User: How does a nanobody grip a patch of loops and helices where oily groups lie among polar and charged ones? Covering the oily groups frees water, but burying the others is costly unless they find partners. The target is a bromo domain-containing protein from Bilateria.

Target sequence: MLNLLGEMECHEHAWPFLVPVNTKQFPQYRKVIKSPMDLSTIKRKLQDSSYKCKEEFAQDVRLIFSNCEEFNEDYSPVGRAGHTMRQFFELKWNQTEQ

Starting nanobody: QVQLVESGGGLVQSGDSLRLSCTASGRISSFPVMGWYRQAPGKRRELVADIWSGGETYYADSVKGRFTISRDNTKDTVYLQMNSLKPEDTAVYYCNAIGGIPYGYYWGKGTQVTVSS

Advisor: Each side chain has to suit its neighbours in both shape and chemistry. All structures and binding changes here come from computation, not experiment. Each mutant is built on the running best and compared with it, and mutations are always in the nanobody.

User: What does T57I+Y105D do? Thr57 in CDR2 has no lasting contact, while Tyr105 in CDR3 lies against the target's Phe26.

Advisor: Computed binding goes down, and no reliable bound arrangement emerges. Replacing a ring with a charge beside Phe26 is a plausible cause, though T57I could contribute.

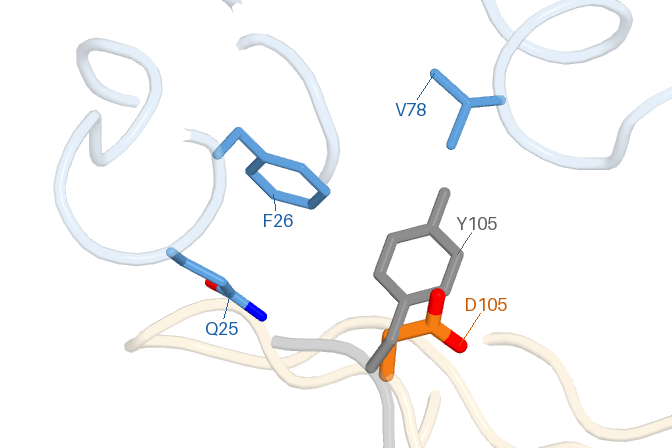
Y105D near the target's Gln25, Phe26 and Val78, with the old side chain gray, the new one orange and target residues blue. Only one of the repeated predictions is pictured each time, with dashes for its possible hydrogen bonds; the description keeps to bonds found in a majority of the models.

User: And P32G+D50L? Pro32 in CDR1 rests on the target's Trp15, and Asp50 in CDR2 forms a salt bridge with its Arg80.

Advisor: This pair is expected to reduce affinity sharply. The nanobody cannot be placed with confidence. Leucine cannot form the salt bridge and glycine may loosen CDR1, so either could be responsible.

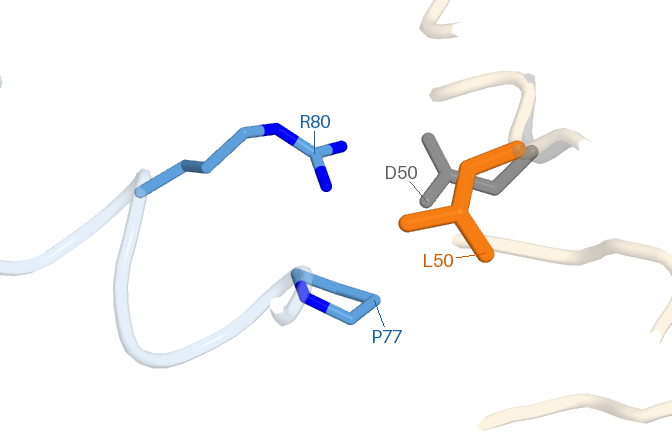
D50L, laid onto the earlier pose, beside the target's Pro77 and Arg80.

User: What about W52F+Y58V in CDR2? Trp52 touches the target's His13, Trp15, Pro77 and Ala81, and Tyr58 lies along its Arg80.

Advisor: Computed binding goes down steeply, leaving no trustworthy pose to inspect. Both side chains shrink without gaining a polar interaction, so they may lose contact with nothing in return.

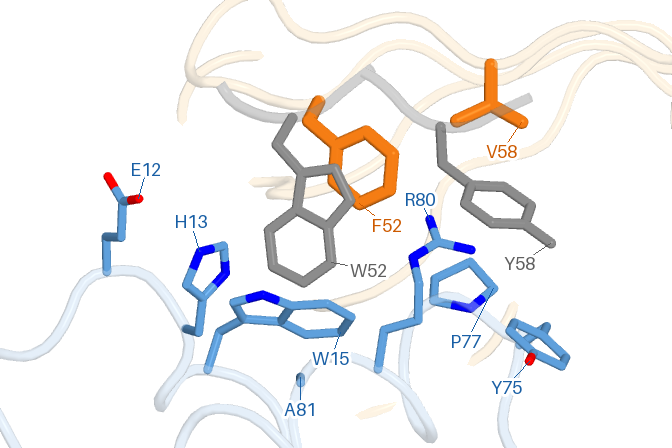
W52F+Y58V among the target's His13, Trp15, Pro77, Arg80 and Ala81.

User: D50E+W52Q changes that same tryptophan and the aspartate paired with the target's Arg80. What follows?

Advisor: It is expected to reduce affinity greatly, and the new contacts are uncertain. Glutamate keeps the charge but may be too long here, while glutamine gives up the broad ring.

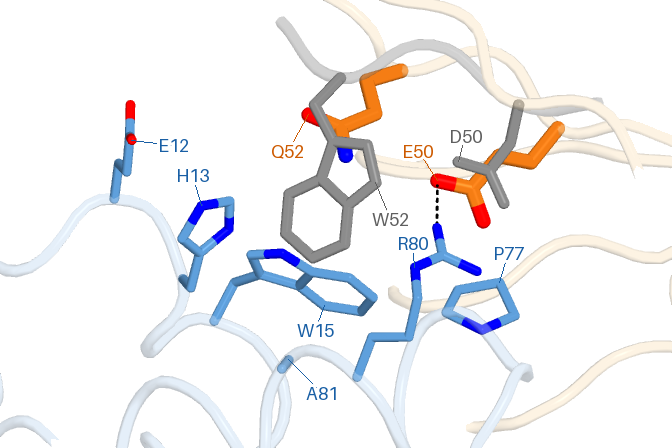
D50E+W52Q near the target's His13, Trp15, Pro77 and Arg80.

User: How about P32M+E56N? Pro32 meets the target's Trp15. Glu56 in CDR2 hydrogen-bonds to the target's His13 but sits near its similarly charged Glu12.

Advisor: Computed binding goes down, with no dependable pose, so the starting design remains the running best. Any relief from repulsion may be outweighed by a disturbed hydrogen bond or by the flexible methionine.

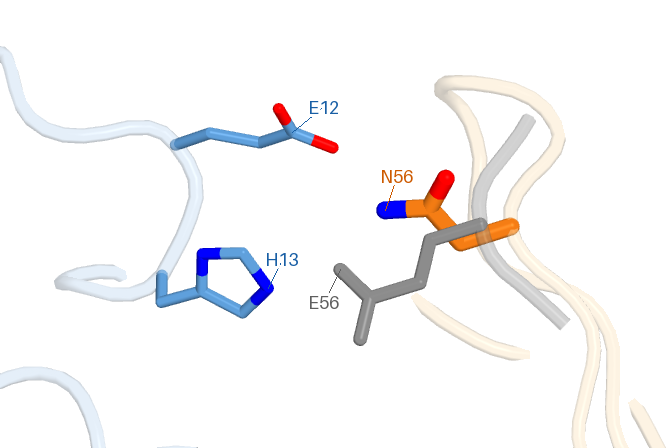
E56N beside the target's Glu12 and His13.

User: What happens with P32H+M34I in CDR1? Pro32 touches the target's Trp15, and Met34 has no lasting target contact.

Advisor: The mutant is expected to enhance affinity and becomes the running best. His32 lies against Trp15, while Ile34 makes no steady contact. The nanobody's framework Arg44 gains a salt bridge to the target's Glu73, although its Tyr103 leaves the target's Trp15 and Phe26. Histidine's flat ring may suit tryptophan, but Ile34 could also help by adjusting the loop.

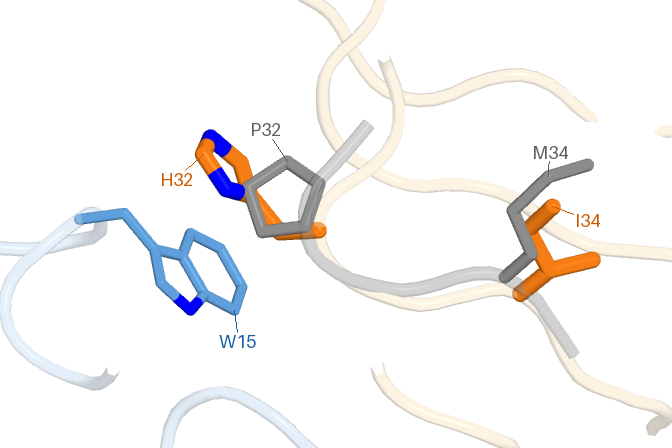
P32H+M34I with the target's Trp15.

User: And D50Y+Y103T? Asp50 pairs with the target's Arg80, and the backbone of Tyr103 in CDR3 hydrogen-bonds to the target's Gln25.

Advisor: Computed binding goes down, and the bound position is unresolved. Losing the charge pair is a likely cost. Threonine could in principle keep a backbone bond, but the missing ring may matter too.

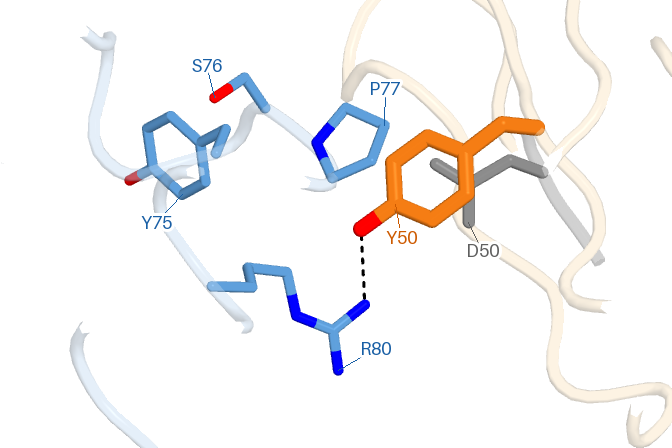
D50Y near the target's Tyr75, Ser76, Pro77 and Arg80.

User: What does Y58R do alone, replacing the ring that lies along the target's Arg80?

Advisor: It is expected to reduce affinity severely. There is no reliable structure to read, but a positive charge would probably repel Arg80, where an aromatic face can interact favorably.

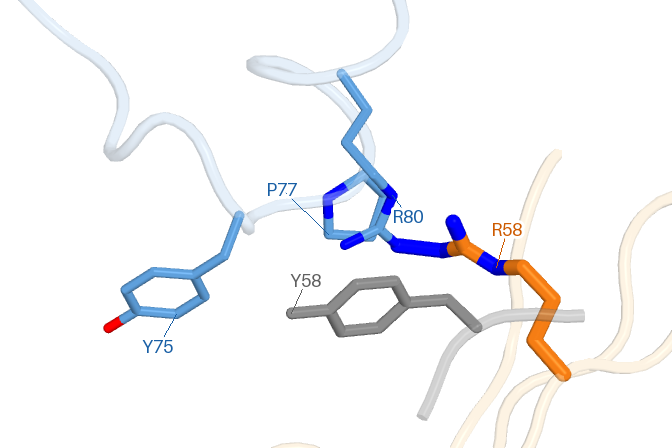
Y58R near the target's Tyr75, Pro77 and Arg80.

User: How does W52E+S53R fare? Trp52 covers the target's His13, Trp15, Pro77 and Ala81, while its CDR2 neighbour Ser53 has no steady partner.

Advisor: Computed binding goes up, and both mutations join the running best. Glu52 hydrogen-bonds to His13 and forms a salt bridge with the target's Arg80, and the nanobody's Tyr58 gains contact with the target's Tyr75. Arg53 finds no lasting partner. Well-matched polar bonds seem to repay the lost ring, although an indirect contribution from Arg53 cannot be excluded.

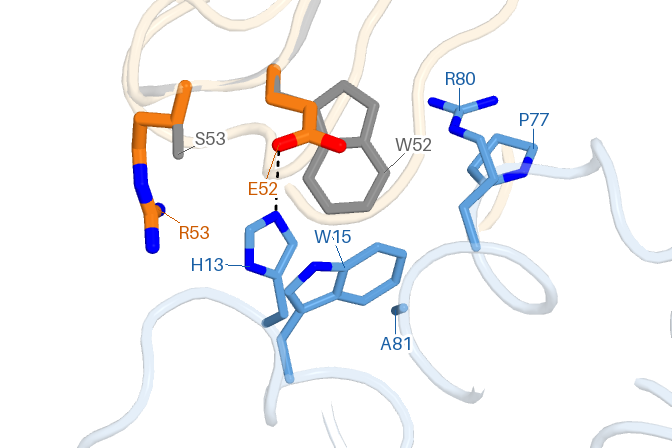
W52E+S53R with the target's His13, Trp15, Pro77, Arg80 and Ala81.

User: What about E52N+Y105N? Glu52 links the target's His13 and Arg80, and Tyr105 rests on its Phe26.

Advisor: These mutations are expected to reduce affinity. Asn52 only grazes the target's Glu12 and His13, Asn105 has no steady contact, and the nanobody's Ile98 loses the target's Pro77. The missing charge and the missing ring probably share the cost.

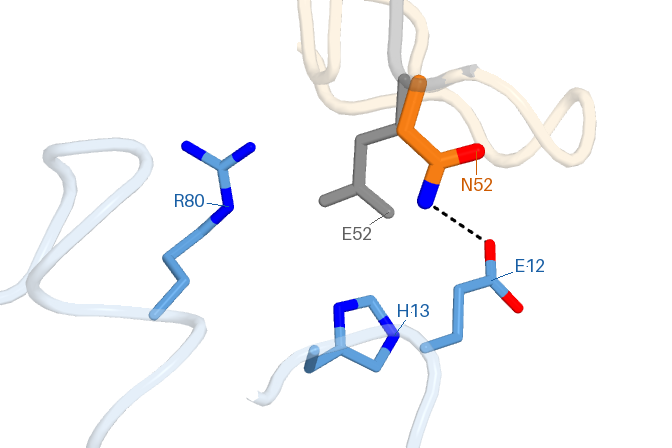
E52N near the target's Glu12, His13 and Arg80.

User: And G104Q? Gly104 in CDR3 just brushes the target's Gln25.

Advisor: It is expected to enhance affinity greatly, making this the running best. Gln104 settles against Gln25. Nearby in CDR3, Ile101 gains the target's Leu18 and Val19, and Pro102 also reaches Val19. Glutamine adds contact surface and restricts the backbone more than glycine does, which may seat the whole loop.

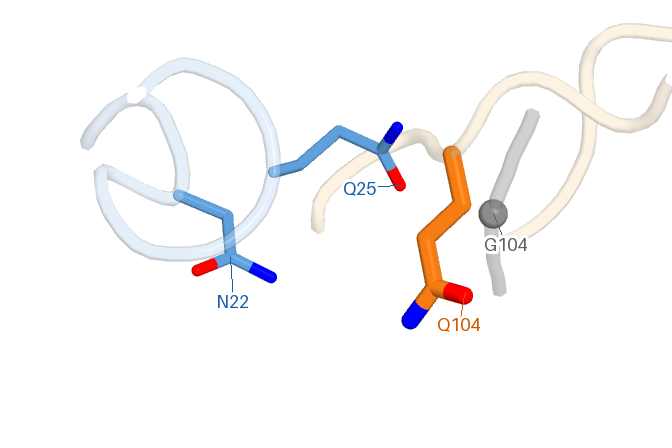
G104Q beside the target's Asn22 and Gln25.

User: What does Y103N do? In the running best, Tyr103 nestles among the target's Trp15, Pro16, Phe26 and Val78.

Advisor: Computed binding goes down. Asn103 touches Trp15 and hydrogen-bonds to that residue's backbone, while its own backbone bonds to the target's Gln25. The other three contacts disappear, and the nanobody's Pro102 leaves the target's Val19. Hydrogen bonds apparently cannot make up for filling this hydrophobic hollow.

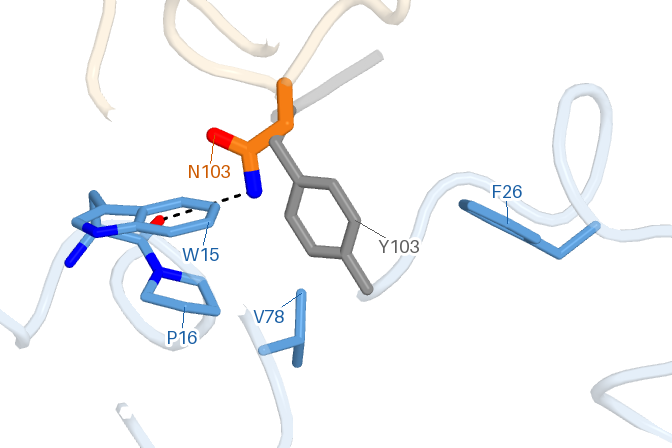
Y103N among the target's Trp15, Pro16, Phe26 and Val78.

User: How about I98A? Ile98 in CDR3 touches the target's Trp15 and Pro77.

Advisor: Computed binding goes down sharply. Ala98 holds neither contact. In the nanobody, Ile101 and Pro102 lose the target's Val19 and Pro102 loses its Asn22, although Tyr103 gains contact with its Gln25. The branched isoleucine probably both covers hydrophobic surface and braces CDR3.

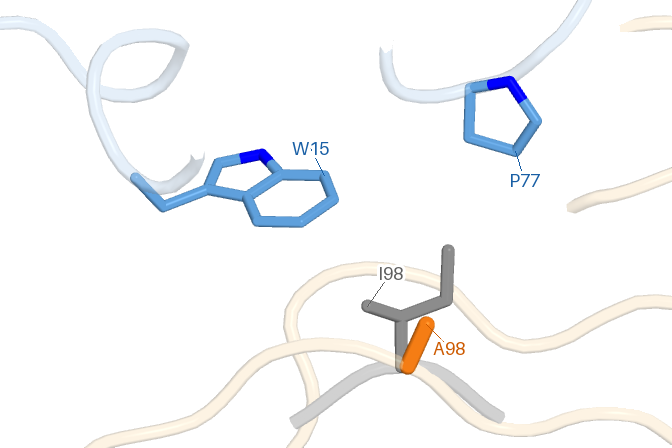
I98A beside the target's Trp15 and Pro77.

User: And D50Q+P102T? Asp50 pairs with the target's Arg80, and Pro102 lies against its Val19 and Asn22.

Advisor: The combination is expected to reduce affinity greatly, and no convincing complex emerges. Glutamine removes the charge and threonine removes proline's backbone constraint, either of which could unsettle the interface.

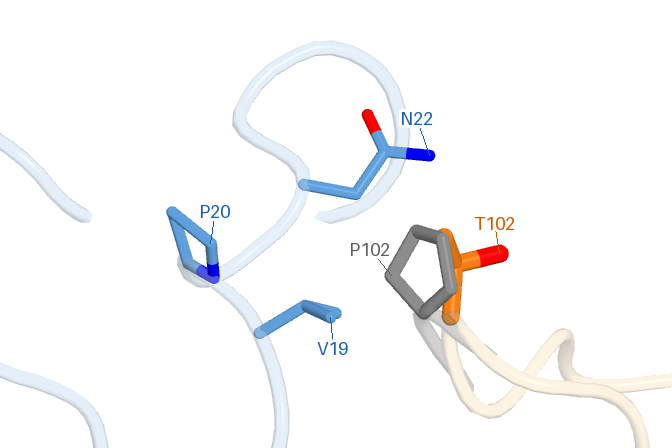
P102T near the target's Val19, Pro20 and Asn22.

User: What happens with D50E+Y103L? Asp50 bridges to the target's Arg80, and Tyr103 occupies the hydrophobic hollow.

Advisor: Computed binding goes down a long way. Glu50 keeps the salt bridge and touches the target's Pro77. Leu103 retains the target's Trp15 and Pro16 but misses Phe26 and Val78, and the nanobody's Ile101 loses the target's Leu18. Leucine probably underfills the hollow, and the longer acid may add strain.

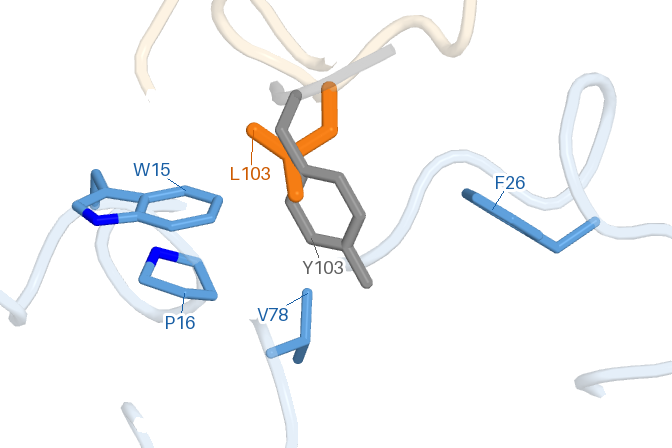
Y103L among the target's Trp15, Pro16, Phe26 and Val78.

User: What about H32M+P102I? His32 rests on the target's Trp15, and Pro102 on its Val19 and Asn22.

Advisor: This mutant is expected to reduce affinity strongly. Met32 still meets Trp15, but the nanobody shifts, bringing Ile102 onto the target's Pro16 and Val78. Its Ile101 trades the target's Leu18 and Val19 for Phe26, and its Tyr103 loses Trp15 while gaining the target's Val21 and Tyr29. Proline may have held CDR3 in a better-fitting shape, though methionine's share is unknown.

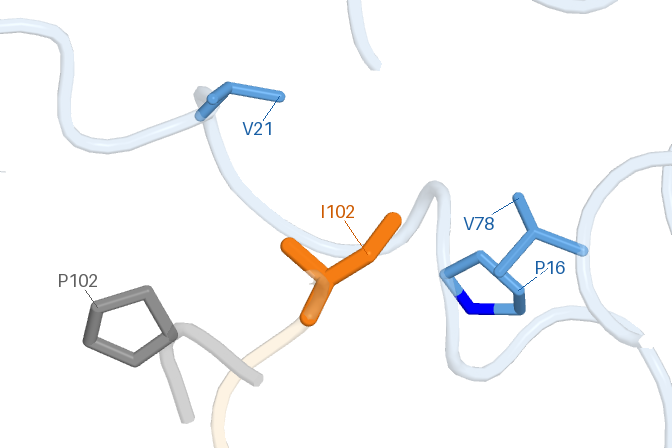
P102I near the target's Pro16, Val21 and Val78, with the old binder laid onto the new pose.

User: And Y103L+Y105L? Tyr103 fills the hollow, and both tyrosines touch the target's Phe26.

Advisor: Computed binding goes down. Both leucines reach Phe26, and Leu103 keeps the target's Trp15 but loses Pro16 and Val78. The nanobody's Glu52 also loses its bridge to the target's Arg80, and Pro102 parts from the target's Val19. Being hydrophobic seems insufficient without the rings' size and shape.

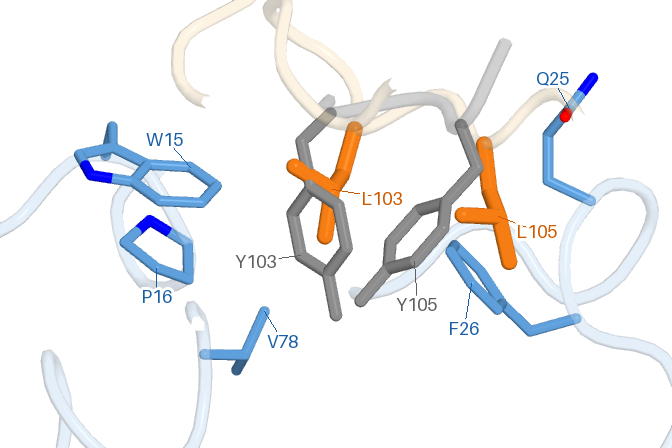
Y103L+Y105L with the target's Trp15, Pro16, Gln25, Phe26 and Val78.

User: How does Y58W fare? Tyr58 contacts the target's Tyr75 and Arg80.

Advisor: Computed binding is about unchanged, so the running best keeps tyrosine. Trp58 touches the same two residues, suggesting that either aromatic face serves and extra size adds little.

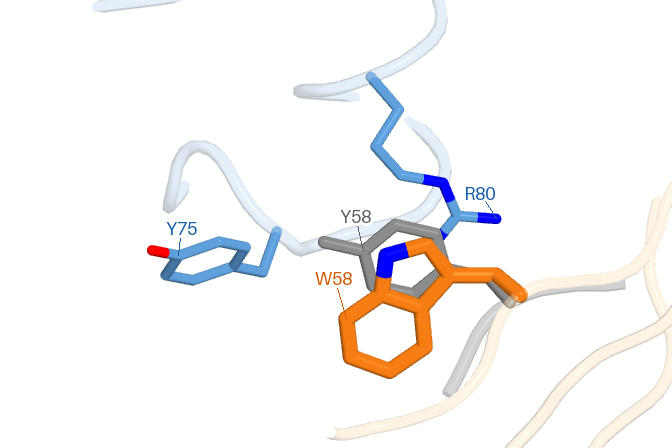
Y58W beside the target's Tyr75 and Arg80.

User: And H32F, replacing the histidine against the target's Trp15?

Advisor: Expected affinity stays much the same, and histidine is retained. Phe32 maintains that contact, although the nanobody's Ile101 loses the target's Leu18. A flat ring may matter more here than histidine's polarity.

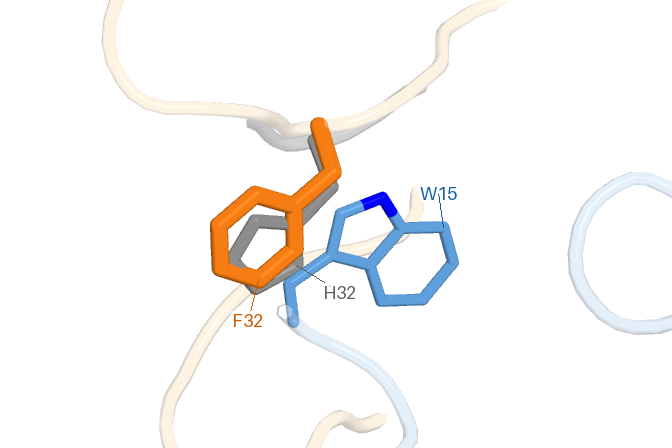
H32F beside the target's Trp15.

User: Which design is best overall?

Advisor: The one carrying P32H+M34I+W52E+S53R+G104Q. Together these mutations are expected to enhance affinity greatly over the start, and the interface is predicted with confidence.

Its sequence: QVQLVESGGGLVQSGDSLRLSCTASGRISSFHVIGWYRQAPGKRRELVADIERGGETYYADSVKGRFTISRDNTKDTVYLQMNSLKPEDTAVYYCNAIGGIPYQYYWGKGTQVTVSS

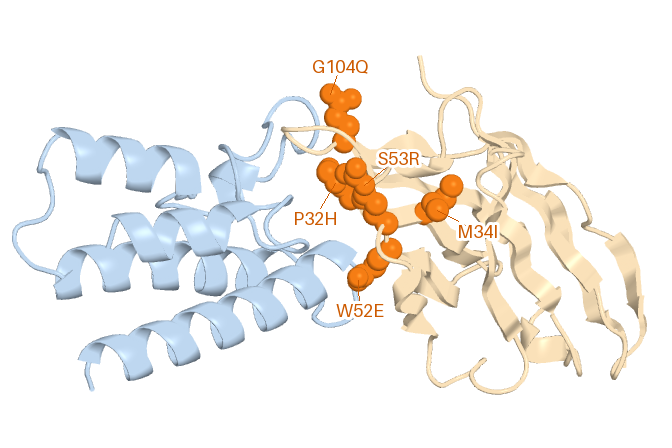
The final complex, with the target pale blue, the nanobody pale orange and side chains that differ from the start as orange spheres.

User: What does this target want from a binder?

Advisor: The predictions favor close hydrophobic coverage around the target's Trp15, with a bulky aliphatic side chain at nanobody position 98, a large aromatic one at 103 and a flat ring at 32, supported by Val33. Within CDR3 they favor glutamine over glycine at 104, Ile101 and Pro102 against the target's Val19, and Tyr105 against its Phe26.

Around the target's Arg80 they favor two nanobody acids, Asp50 and Glu52, with tyrosine or tryptophan at 58. The framework adds Arg44 opposite the target's Glu73 and Leu47 against its Tyr75. The evidence for positions 50, 52, 102 and 105 is less direct, because they change only alongside other mutations.

The predictions argue against a positive charge at 58 and smaller side chains at 98 or 103. More tentatively, they discourage replacing Asp50, neutralizing Glu52, or removing Pro102 or the ring of Tyr105.